# Designing a nanobody against a Blautia BD-FAE-like protein

The site on this target, a BD-FAE-like domain-containing protein from Blautia sp. An46, mixes aliphatic and aromatic side chains from helices, strands and loops with charged ones. A binder has to cover the oily surface closely without stranding a charge away from water or a partner. All structures and binding outcomes here were computed, and none was measured in an assay.

Target sequence: MKSSTGENSEIQTAAHGQVDAGTRQIFYLWEEGNMPSETEYTENNGGYADDPGFRPTVRTFPVPEETEVKGAVLICAGGAFQYRSDQYEGTPVAEALSQRGYQSFVVDYRLRPYTQEEGALDLARAVRFVRSHGEEYGIDQEDIAVMGFSAYLFCIRNQGSFCRGI

Starting nanobody (VHH, 122 residues): QVQLQESGGGSVQAGGSLTLSCAASGYDYERIFMGWFRQAPGKENEGVAAIYYDGDKTTYADSVKGRFTISRDNAKDTVYLRMNSLKPEDTAIYYCASLLIDSERHKIEMYWGQGTQVTVSS

This is the structural model for those sequences.
């Protein structure tokens, strides 16, 4: 039995991964070969942020043990759909909100040359992942919000509601 | 109602400096961060710098690191963006933004100012 030895560094998938709500984790949102896509992306000729082998993820930022869990938030760092501005719209936001009782999840969604609809599928998958693990994360289904930092996407509501941007 | 008022924008030659201010007013929420976003003509909005209320942690876009400094004055609920070594590429409308928690309603809210123009000529 070789579980938990650290010799296997592969990132788990949302479908089959083991949630440990007390630690930061990374999950691929889709099983290999099961990512829904209509875009054919085989070569990075245009200087895109991600290469064709990119797999969307969700990264978890748990509430500290001594802090009351108030809900969950999924965070989509903006960047004109060309990059994910993680260093000021992703990880630091998740760190701050988790300290205040919000189980936080940074969604590394697909970018160009994929369509925004394909990126939205990644977010929807991440929402379903968080929702399906509500007991492990100590949250109710209605206490899940999605937040984005683009001009057209700010959402601070439960159940996947979206707020307007600038 | 929370309101954010930017000031300090204007025109300057490349290599120059400007300091933007953002004053917050209205009722108190629990504050997560205040920061700056900018939108250049024909471009999407991008994050510039933010300062977090826990420990005064700061974050910066790579394009401004080393040239811009964000700070705050707790007594005045005001955040400053000191912009040095300005480049024509920094030309944009700069927006102050604040991420807040309304603990009475258990809501996470984002508020934006109306923006201030910064123009850097070569």
């Amino acid at each position: 039995m070789k579980s938990s030895t650290g010799e296997n560094s592969e990132i788990q998938t949302a479908a089959h991964g083991q949630v440990d709500a007390g630690t930061r984790q990374i999950f691929y949102l889709w099983e290999e070969g099961n990512m829904p896509s209509e875009t054919e992306y085989t070569e990075n000729n245009g200087g895109y942020a991600d290469d064709p082998g990119f797999r969307p993820t969700v990264r978890t930022f748990p509430v500290p043990e001594e802090t009351e869990v108030k809900g969950a938030v999924l965070i989509c760092a903006g960047g004109a759909f060309q990059y994910r501005s993680d260093q000021y719209e992703g990880t630091p936001v998740a760190e701050a909100l988790s300290q205040r009782g919000y189980q936080s999840f940074v969604v590394d969604y697909r970018l160009r040359p994929y369509t925004q609809e394909e990126g939205a599928l990644d977010l929807a998958r991440a929402v379903r992942f968080v929702r399906s693990h509500g007991e492990e994360y100590g949250i109710d289904q209605e206490d899940i919000a999605v937040m984005g930092f683009s001009a057209y996407l700010f959402c601070i509501r439960n159940q996947g509601s979206f707020c307007r941007g600038i | 109602q929370v309101q954010l008022q930017e000031s300090g924008g204007g025109s300057v030659q490349a290599g120059g400096s400007l300091t933007l201010s953002c004053a917050a007013s209205g009722y108190d929420y629990e504050r997560i961060f205040m920061g700056w976003f900018r939108q250049a003509p024909g471009k999407e909005n991008e994050g510039v710098a933010a300062i977090y209320y826990d420990g005064d942690k700061t974050t910066y876009a790579d394009s401004v690191k080393g040239r811009f400094t964000i700070s705050r004055d707790n007594a005045k609920d005001t955040v400053y963006l000191r912009m040095n070594s300005l480049k024509p590429e920094d030309t944009a409308i700069y927006y102050c933004a604040s991420l807040l928690i309304d603990s009475e309603r258990h809501k996470i809210e984002m508020y934006w100012g109306q923006g201030t123009q910064v123009t850097v000529s070569s």

Numbering runs sequentially along each chain, without an antibody numbering scheme. Every change was made in the binder, and each candidate was compared with the baseline, the best design up to that point.

## 1. L99G

Binder L99, in CDR3, rested against target L97 and M147. The short version for L99G: worse predicted binding. The candidate could not be placed reliably on the target. Glycine removes the side chain and loosens the backbone, so it probably left nonpolar surface uncovered.

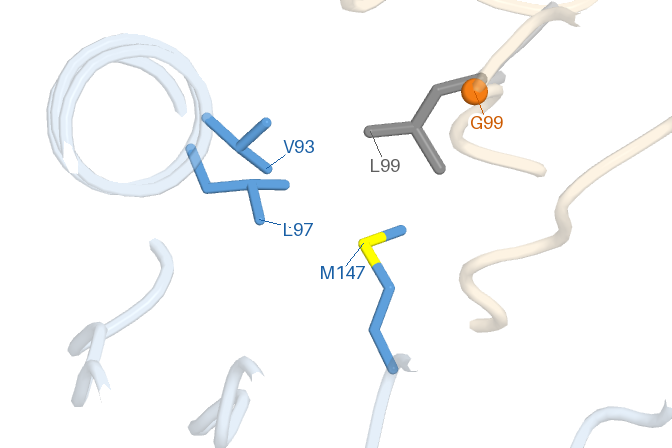
L99G near target V93, L97 and M147, with the old side chain in gray, the new one in orange and target residues in blue. In every panel, a dashed line is a polar contact in that particular model; the description keeps to bonds found in a majority of the models.

## 2. Y52P and K107R

Binder Y52, in CDR2, lay against target P92 and A96 and hydrogen-bonded to the backbone of target V93. K107, in CDR3, had no lasting contact. This variant's predicted engagement with the target faded, and its placement was uncertain. Proline cannot supply tyrosine's hydrogen bond and may have distorted CDR2, though the arginine could also have contributed.

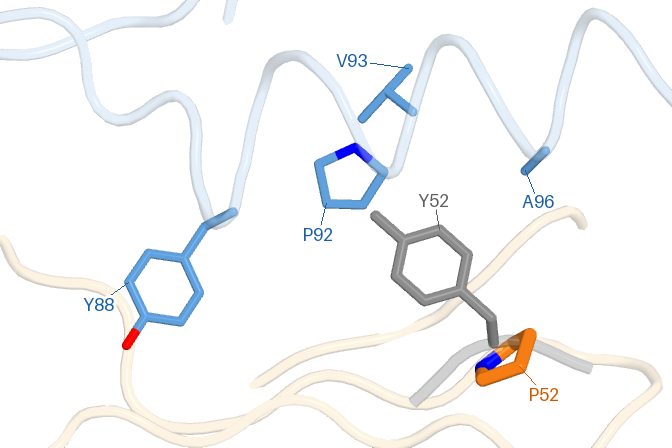
Y52P beside target Y88, P92, V93 and A96.

## 3. I108K and M110F

In CDR3, binder I108 sat among target V73, L97, Y102 and I156, while M110 met target F149 and F154. Predicted affinity after the two changes stood far below the baseline's. No dependable binding geometry emerged. Burying a lysine charge in that oily cluster was a plausible cause, and a rigid phenylalanine may have fitted less easily than flexible methionine.

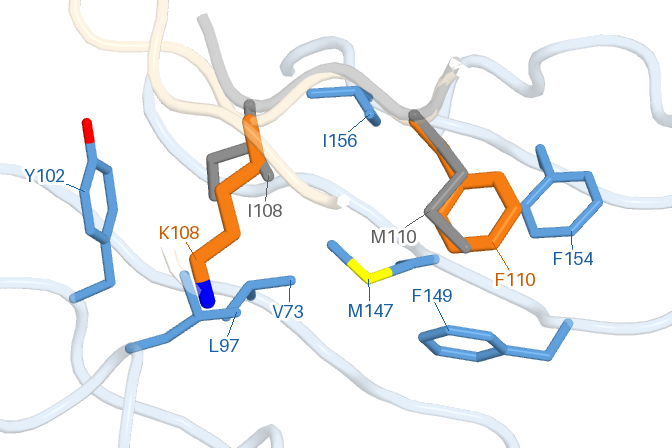
I108K and M110F overlaid on the baseline pose, near target V73, L97, Y102, F149, F154 and I156.

## 4. L99P and I101L

Binder L99 contacted target L97 and M147, and nearby I101 leaned on target R100 and Y102. With L99P and I101L, the binder was predicted to hold the target less tightly. The model did not settle on a position for it. Both changes kept nonpolar character, so the trouble may have been shape, particularly proline's constraint on the CDR3 backbone.

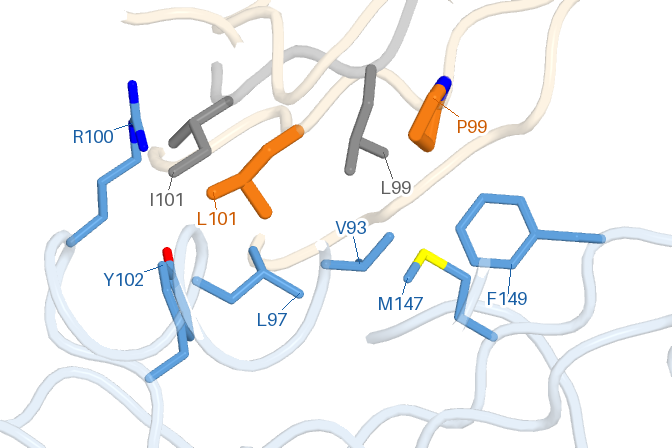
L99P and I101L near target L97, R100, Y102 and M147.

## 5. I32K and Y52K

Binder I32, in CDR1, touched target L97 and R100, while Y52 lay along target P92, V93 and A96. In the predictions, these changes seemed to hurt badly, leaving no trustworthy complex. Both lysines would bring positive charge to a largely nonpolar helix face, and the one at binder position 32 might also be repelled by target R100.

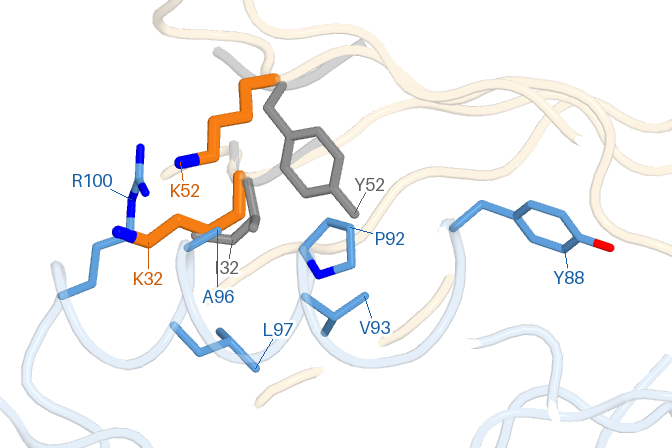
I32K and Y52K overlaid on the baseline pose, near target P92, V93, A96, L97 and R100.

## 6. I32L and D54I

Binder I32 nestled against target L97 and R100, and D54, in CDR2, formed a salt bridge with that same arginine. The short version for this pair: weaker computed binding. The new contacts could not be established. Isoleucine cannot pair with a charge, making loss of the salt bridge the likelier cost, although leucine's different branching may have mattered too.

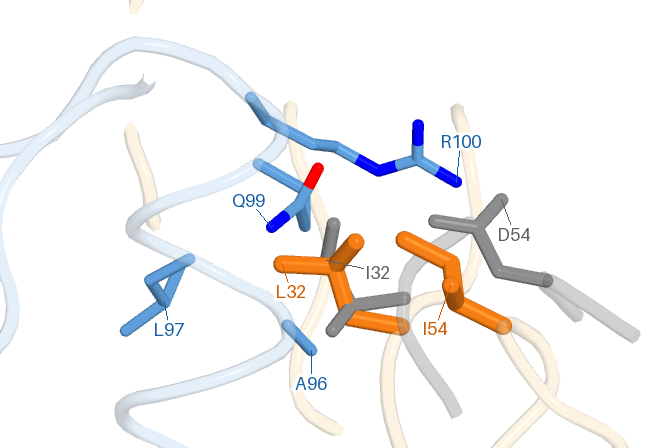
I32L and D54I near target A96, L97 and R100.

## 7. Y52Q and I108V

Binder Y52 supplied a ring against target P92 and A96 and a hydrogen bond to the V93 backbone. Binder I108 reached target V73, L97, Y102 and I156. The variant's modelled engagement weakened, and its orientation was unresolved. Glutamine can hydrogen-bond but has no ring, and valine is a carbon shorter than isoleucine, so either patch may have lost close packing.

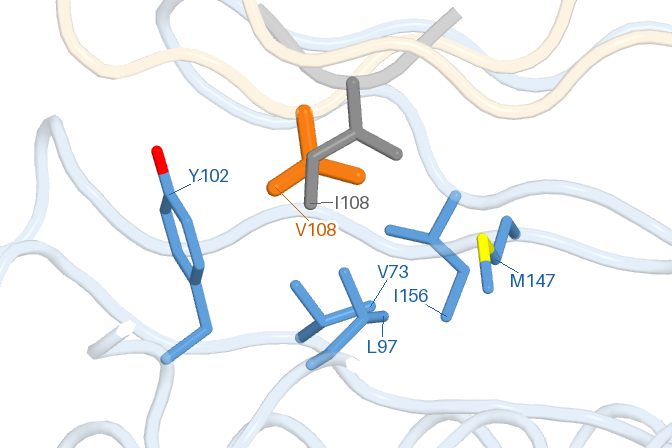
I108V among target V73, L97, Y102, M147 and I156.

## 8. Y52W and H106Y

Binder Y52 covered target P92 and A96 and bonded to the V93 backbone, whereas H106, in CDR3, only grazed target Y102. Expected affinity after these changes fell below that of the baseline. No convincing arrangement of the chains was found. Both replacements were larger aromatics, so crowding at either position was possible.

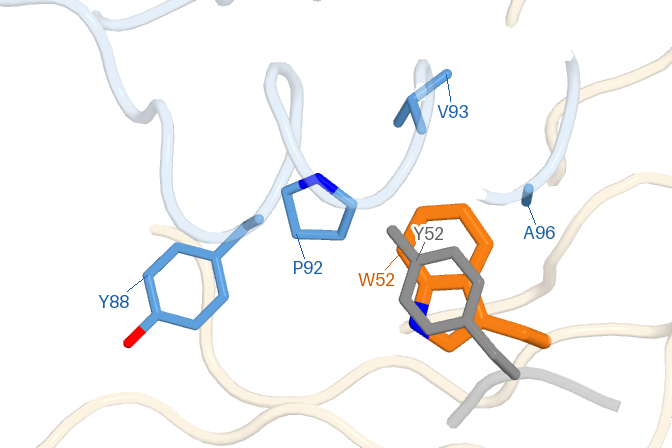
Y52W beside target Y88, P92, V93 and A96.

## 9. Y52H and I101V

Binder Y52 again started out against target P92, V93 and A96, and I101 against target R100 and Y102. With Y52H and I101V, the binder appeared in the model to bind more tightly, and this candidate became the baseline.

Binder H52 lay against target Y88 and P92 and hydrogen-bonded to the Y88 backbone. V101 only brushed target L97, R100 and Y102. Histidine's compact polar ring may have suited this end of the helix, but this comparison alone could not separate the two changes.

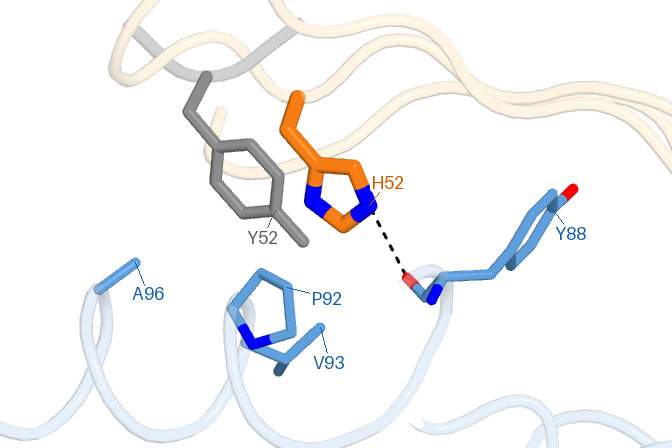
Y52H beside target Y88, P92, V93 and A96.

## 10. H52Y

Binder H52 touched target Y88 and P92 and bonded to the Y88 backbone. Restoring tyrosine, with binder V101 retained, seemed to hurt predicted binding. The binder's placement became uncertain. This single change showed that histidine was favored over tyrosine in this background, perhaps because its shorter ring put a hydrogen-bonding group at the right distance from the target backbone.

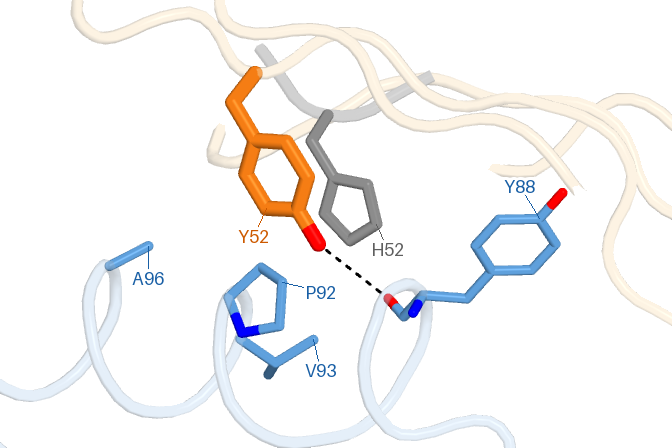
H52Y beside target Y88, P92, V93 and A96.

## 11. F33L and I108T

Binder F33, in CDR1, met target F149, and I108 contacted target V73, L97 and Y102. The short version for F33L with I108T: much worse predicted binding. There was no reliable structure to inspect. Leucine gave up an aromatic pairing, and threonine brought a hydroxyl to a mostly nonpolar cluster. Either could have been costly.

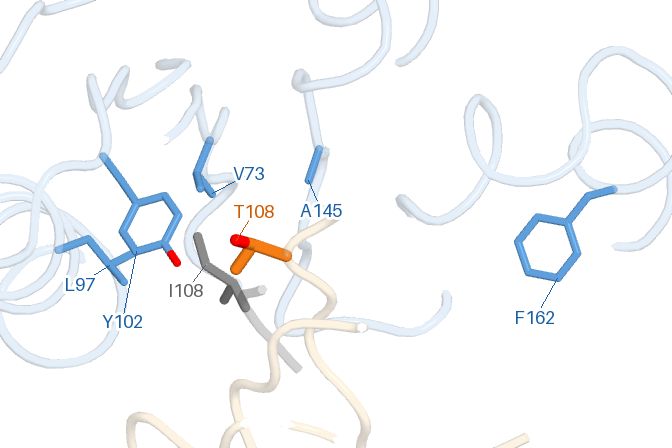
I108T among target V73, L97, Y102, A145 and F162.

## 12. E30D and Y111V

Binder E30, in CDR1, lay against target R100 and formed a salt bridge with it. Y111, in CDR3, made no persistent contact. The variant's predicted engagement intensified, and both changes were carried forward.

Binder D30 kept the same interactions with target R100, and V111 likewise had no regular partner, so the contacts did not explain the gain. A shorter acid might hold the salt bridge with less flexibility to lose, or valine might have affected the loop's shape.

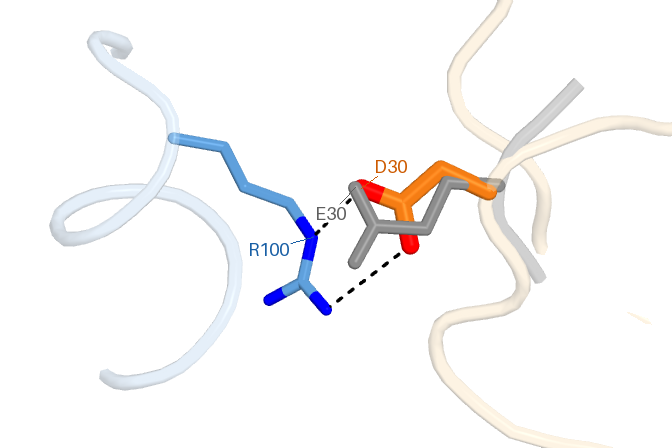
E30D beside target R100.

## 13. L99I

In this baseline, binder L99 touched only target M147. Computed affinity after L99I stood above the baseline's, and the change was kept.

Binder I99 reached target V93 and F149 as well as M147, and the backbone of binder K107 gained a hydrogen bond to target Y102. Isoleucine is the same size as leucine but branches nearer the backbone, which probably filled this nonpolar patch better and may have steadied CDR3. That reading also fits the poorer predictions with glycine and proline.

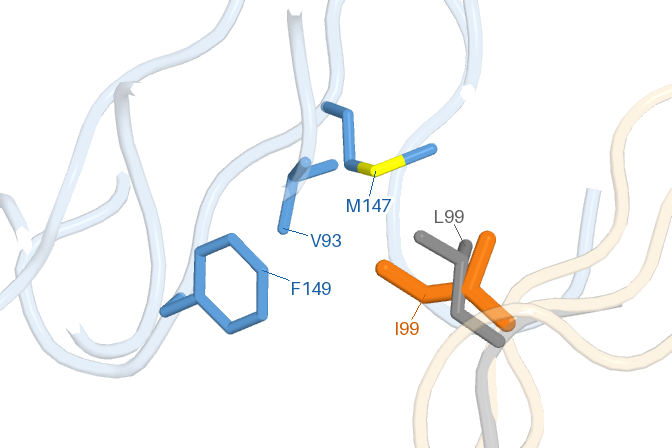
L99I among target V93, M147 and F149.

## 14. H52M and M110G

Binder H52 hydrogen-bonded to the backbone of target Y88 and touched P92, while binder M110 lay against target M147 and F149. With H52M and M110G, the binder was predicted to bind far less tightly.

Binder M52 met target P92 and V93 but lacked the hydrogen bond, and G110 made no sustained contact. Binder I32 lost target A96, and binder V101 traded target R100 for Y102. Losing a polar anchor and nonpolar coverage together probably explained the drop, in unknown shares.

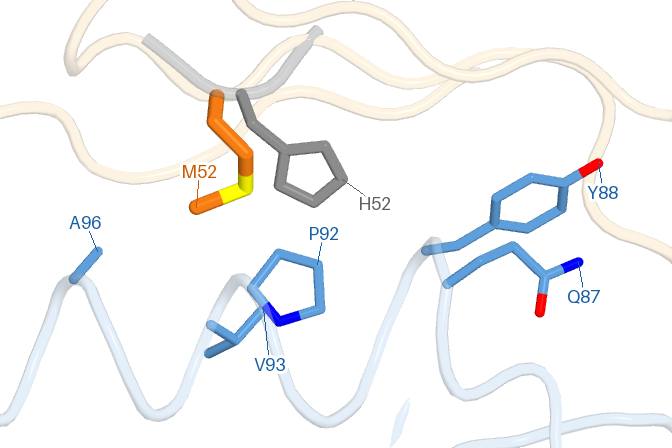
H52M beside target Q87, Y88, P92, V93 and A96.

## 15. D30E and V101K

Binder D30 and V101 both contacted target R100, the aspartate adding a salt bridge. These changes seemed to do great harm to predicted binding, and no credible docking remained. Glutamate had formed that salt bridge in earlier baselines, so suspicion fell mainly on lysine placing a positive charge beside the arginine, though it was not tested alone.

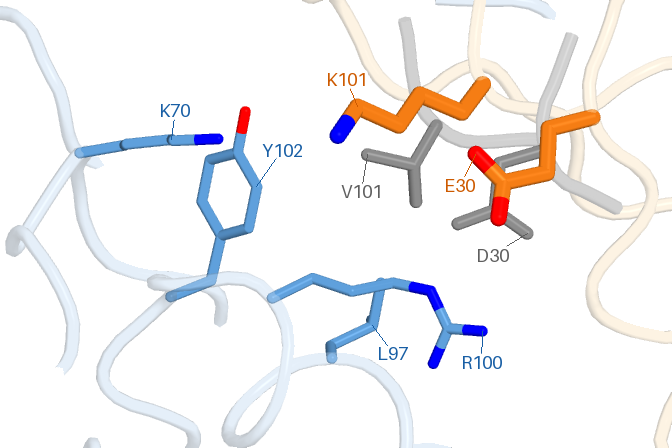
D30E and V101K overlaid on the baseline pose, near target K70, L97, R100 and Y102.

## 16. V101G and I108V

Binder V101 rested on target R100, and I108 on target V73, L97 and Y102. The short version for V101G with I108V: far weaker predicted binding.

The binder shifted on the target. G101 scarcely reached target Y102, and V108 kept target V73 and Y102 but exchanged L97 for M147. Binder F33 gained target V93, and binder I99 swapped target F149 for L97. Binder D30 lost its packing against target R100, and I32 lost target A96. Shrinking two CDR3 side chains probably removed support that had held the binder in register.

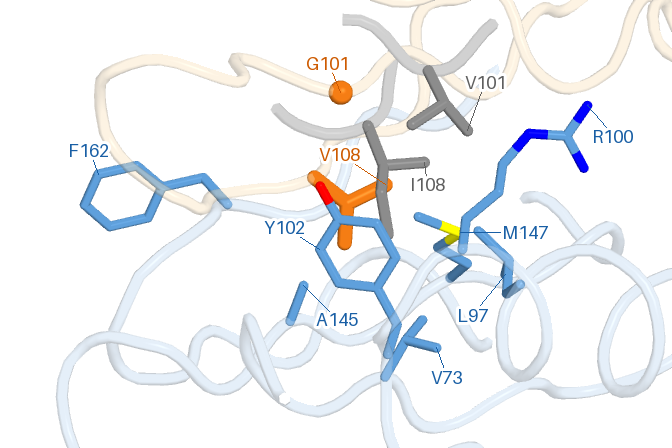
V101G and I108V near target V73, L97, R100, Y102 and M147.

## The best design

Candidate 13 was the best overall, carrying E30D, Y52H, L99I, I101V and Y111V. Its predicted binding was far better than that of the starting nanobody, and its interface was modelled with confidence.

Final sequence: QVQLQESGGGSVQAGGSLTLSCAASGYDYDRIFMGWFRQAPGKENEGVAAIHYDGDKTTYADSVKGRFTISRDNAKDTVYLRMNSLKPEDTAIYYCASILVDSERHKIEMVWGQGTQVTVSS

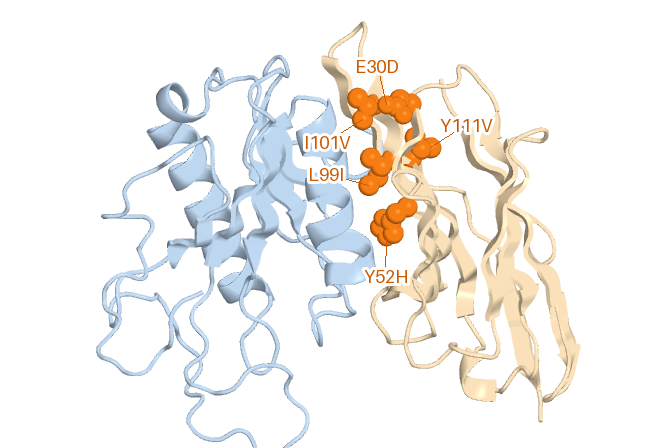
The final complex, with the target in pale blue, the binder in pale orange and the side chains that differ from the start as orange spheres.

## What this target wants from a binder

The predictions favored close nonpolar packing over target V73, V93, L97, M147 and F149. Binder I99, I108 and M110 supplied much of it, helped by F33 and framework F37 against target F149. Around target R100, they favored binder acids D30 and D54 for salt bridges, with I32 and V101 packed alongside. At binder position 52 they favored histidine, a small ring that could touch target P92 and bond to the Y88 backbone. The evidence was most direct for H52 and I99, which were each tested by single changes.

Polar contacts completed the modelled interface. The backbones of binder H106 and K107 bonded to target Y102, while framework E44 and the N45 backbone bonded to target Q116 and S150, respectively.

The predictions argued against lysine in the oily patches or beside target R100, glycine or proline at packing positions, a smaller or polar residue at binder position 108, and removal of the acid at binder position 54. Most of these warnings came from paired changes, so they are less certain for any one position.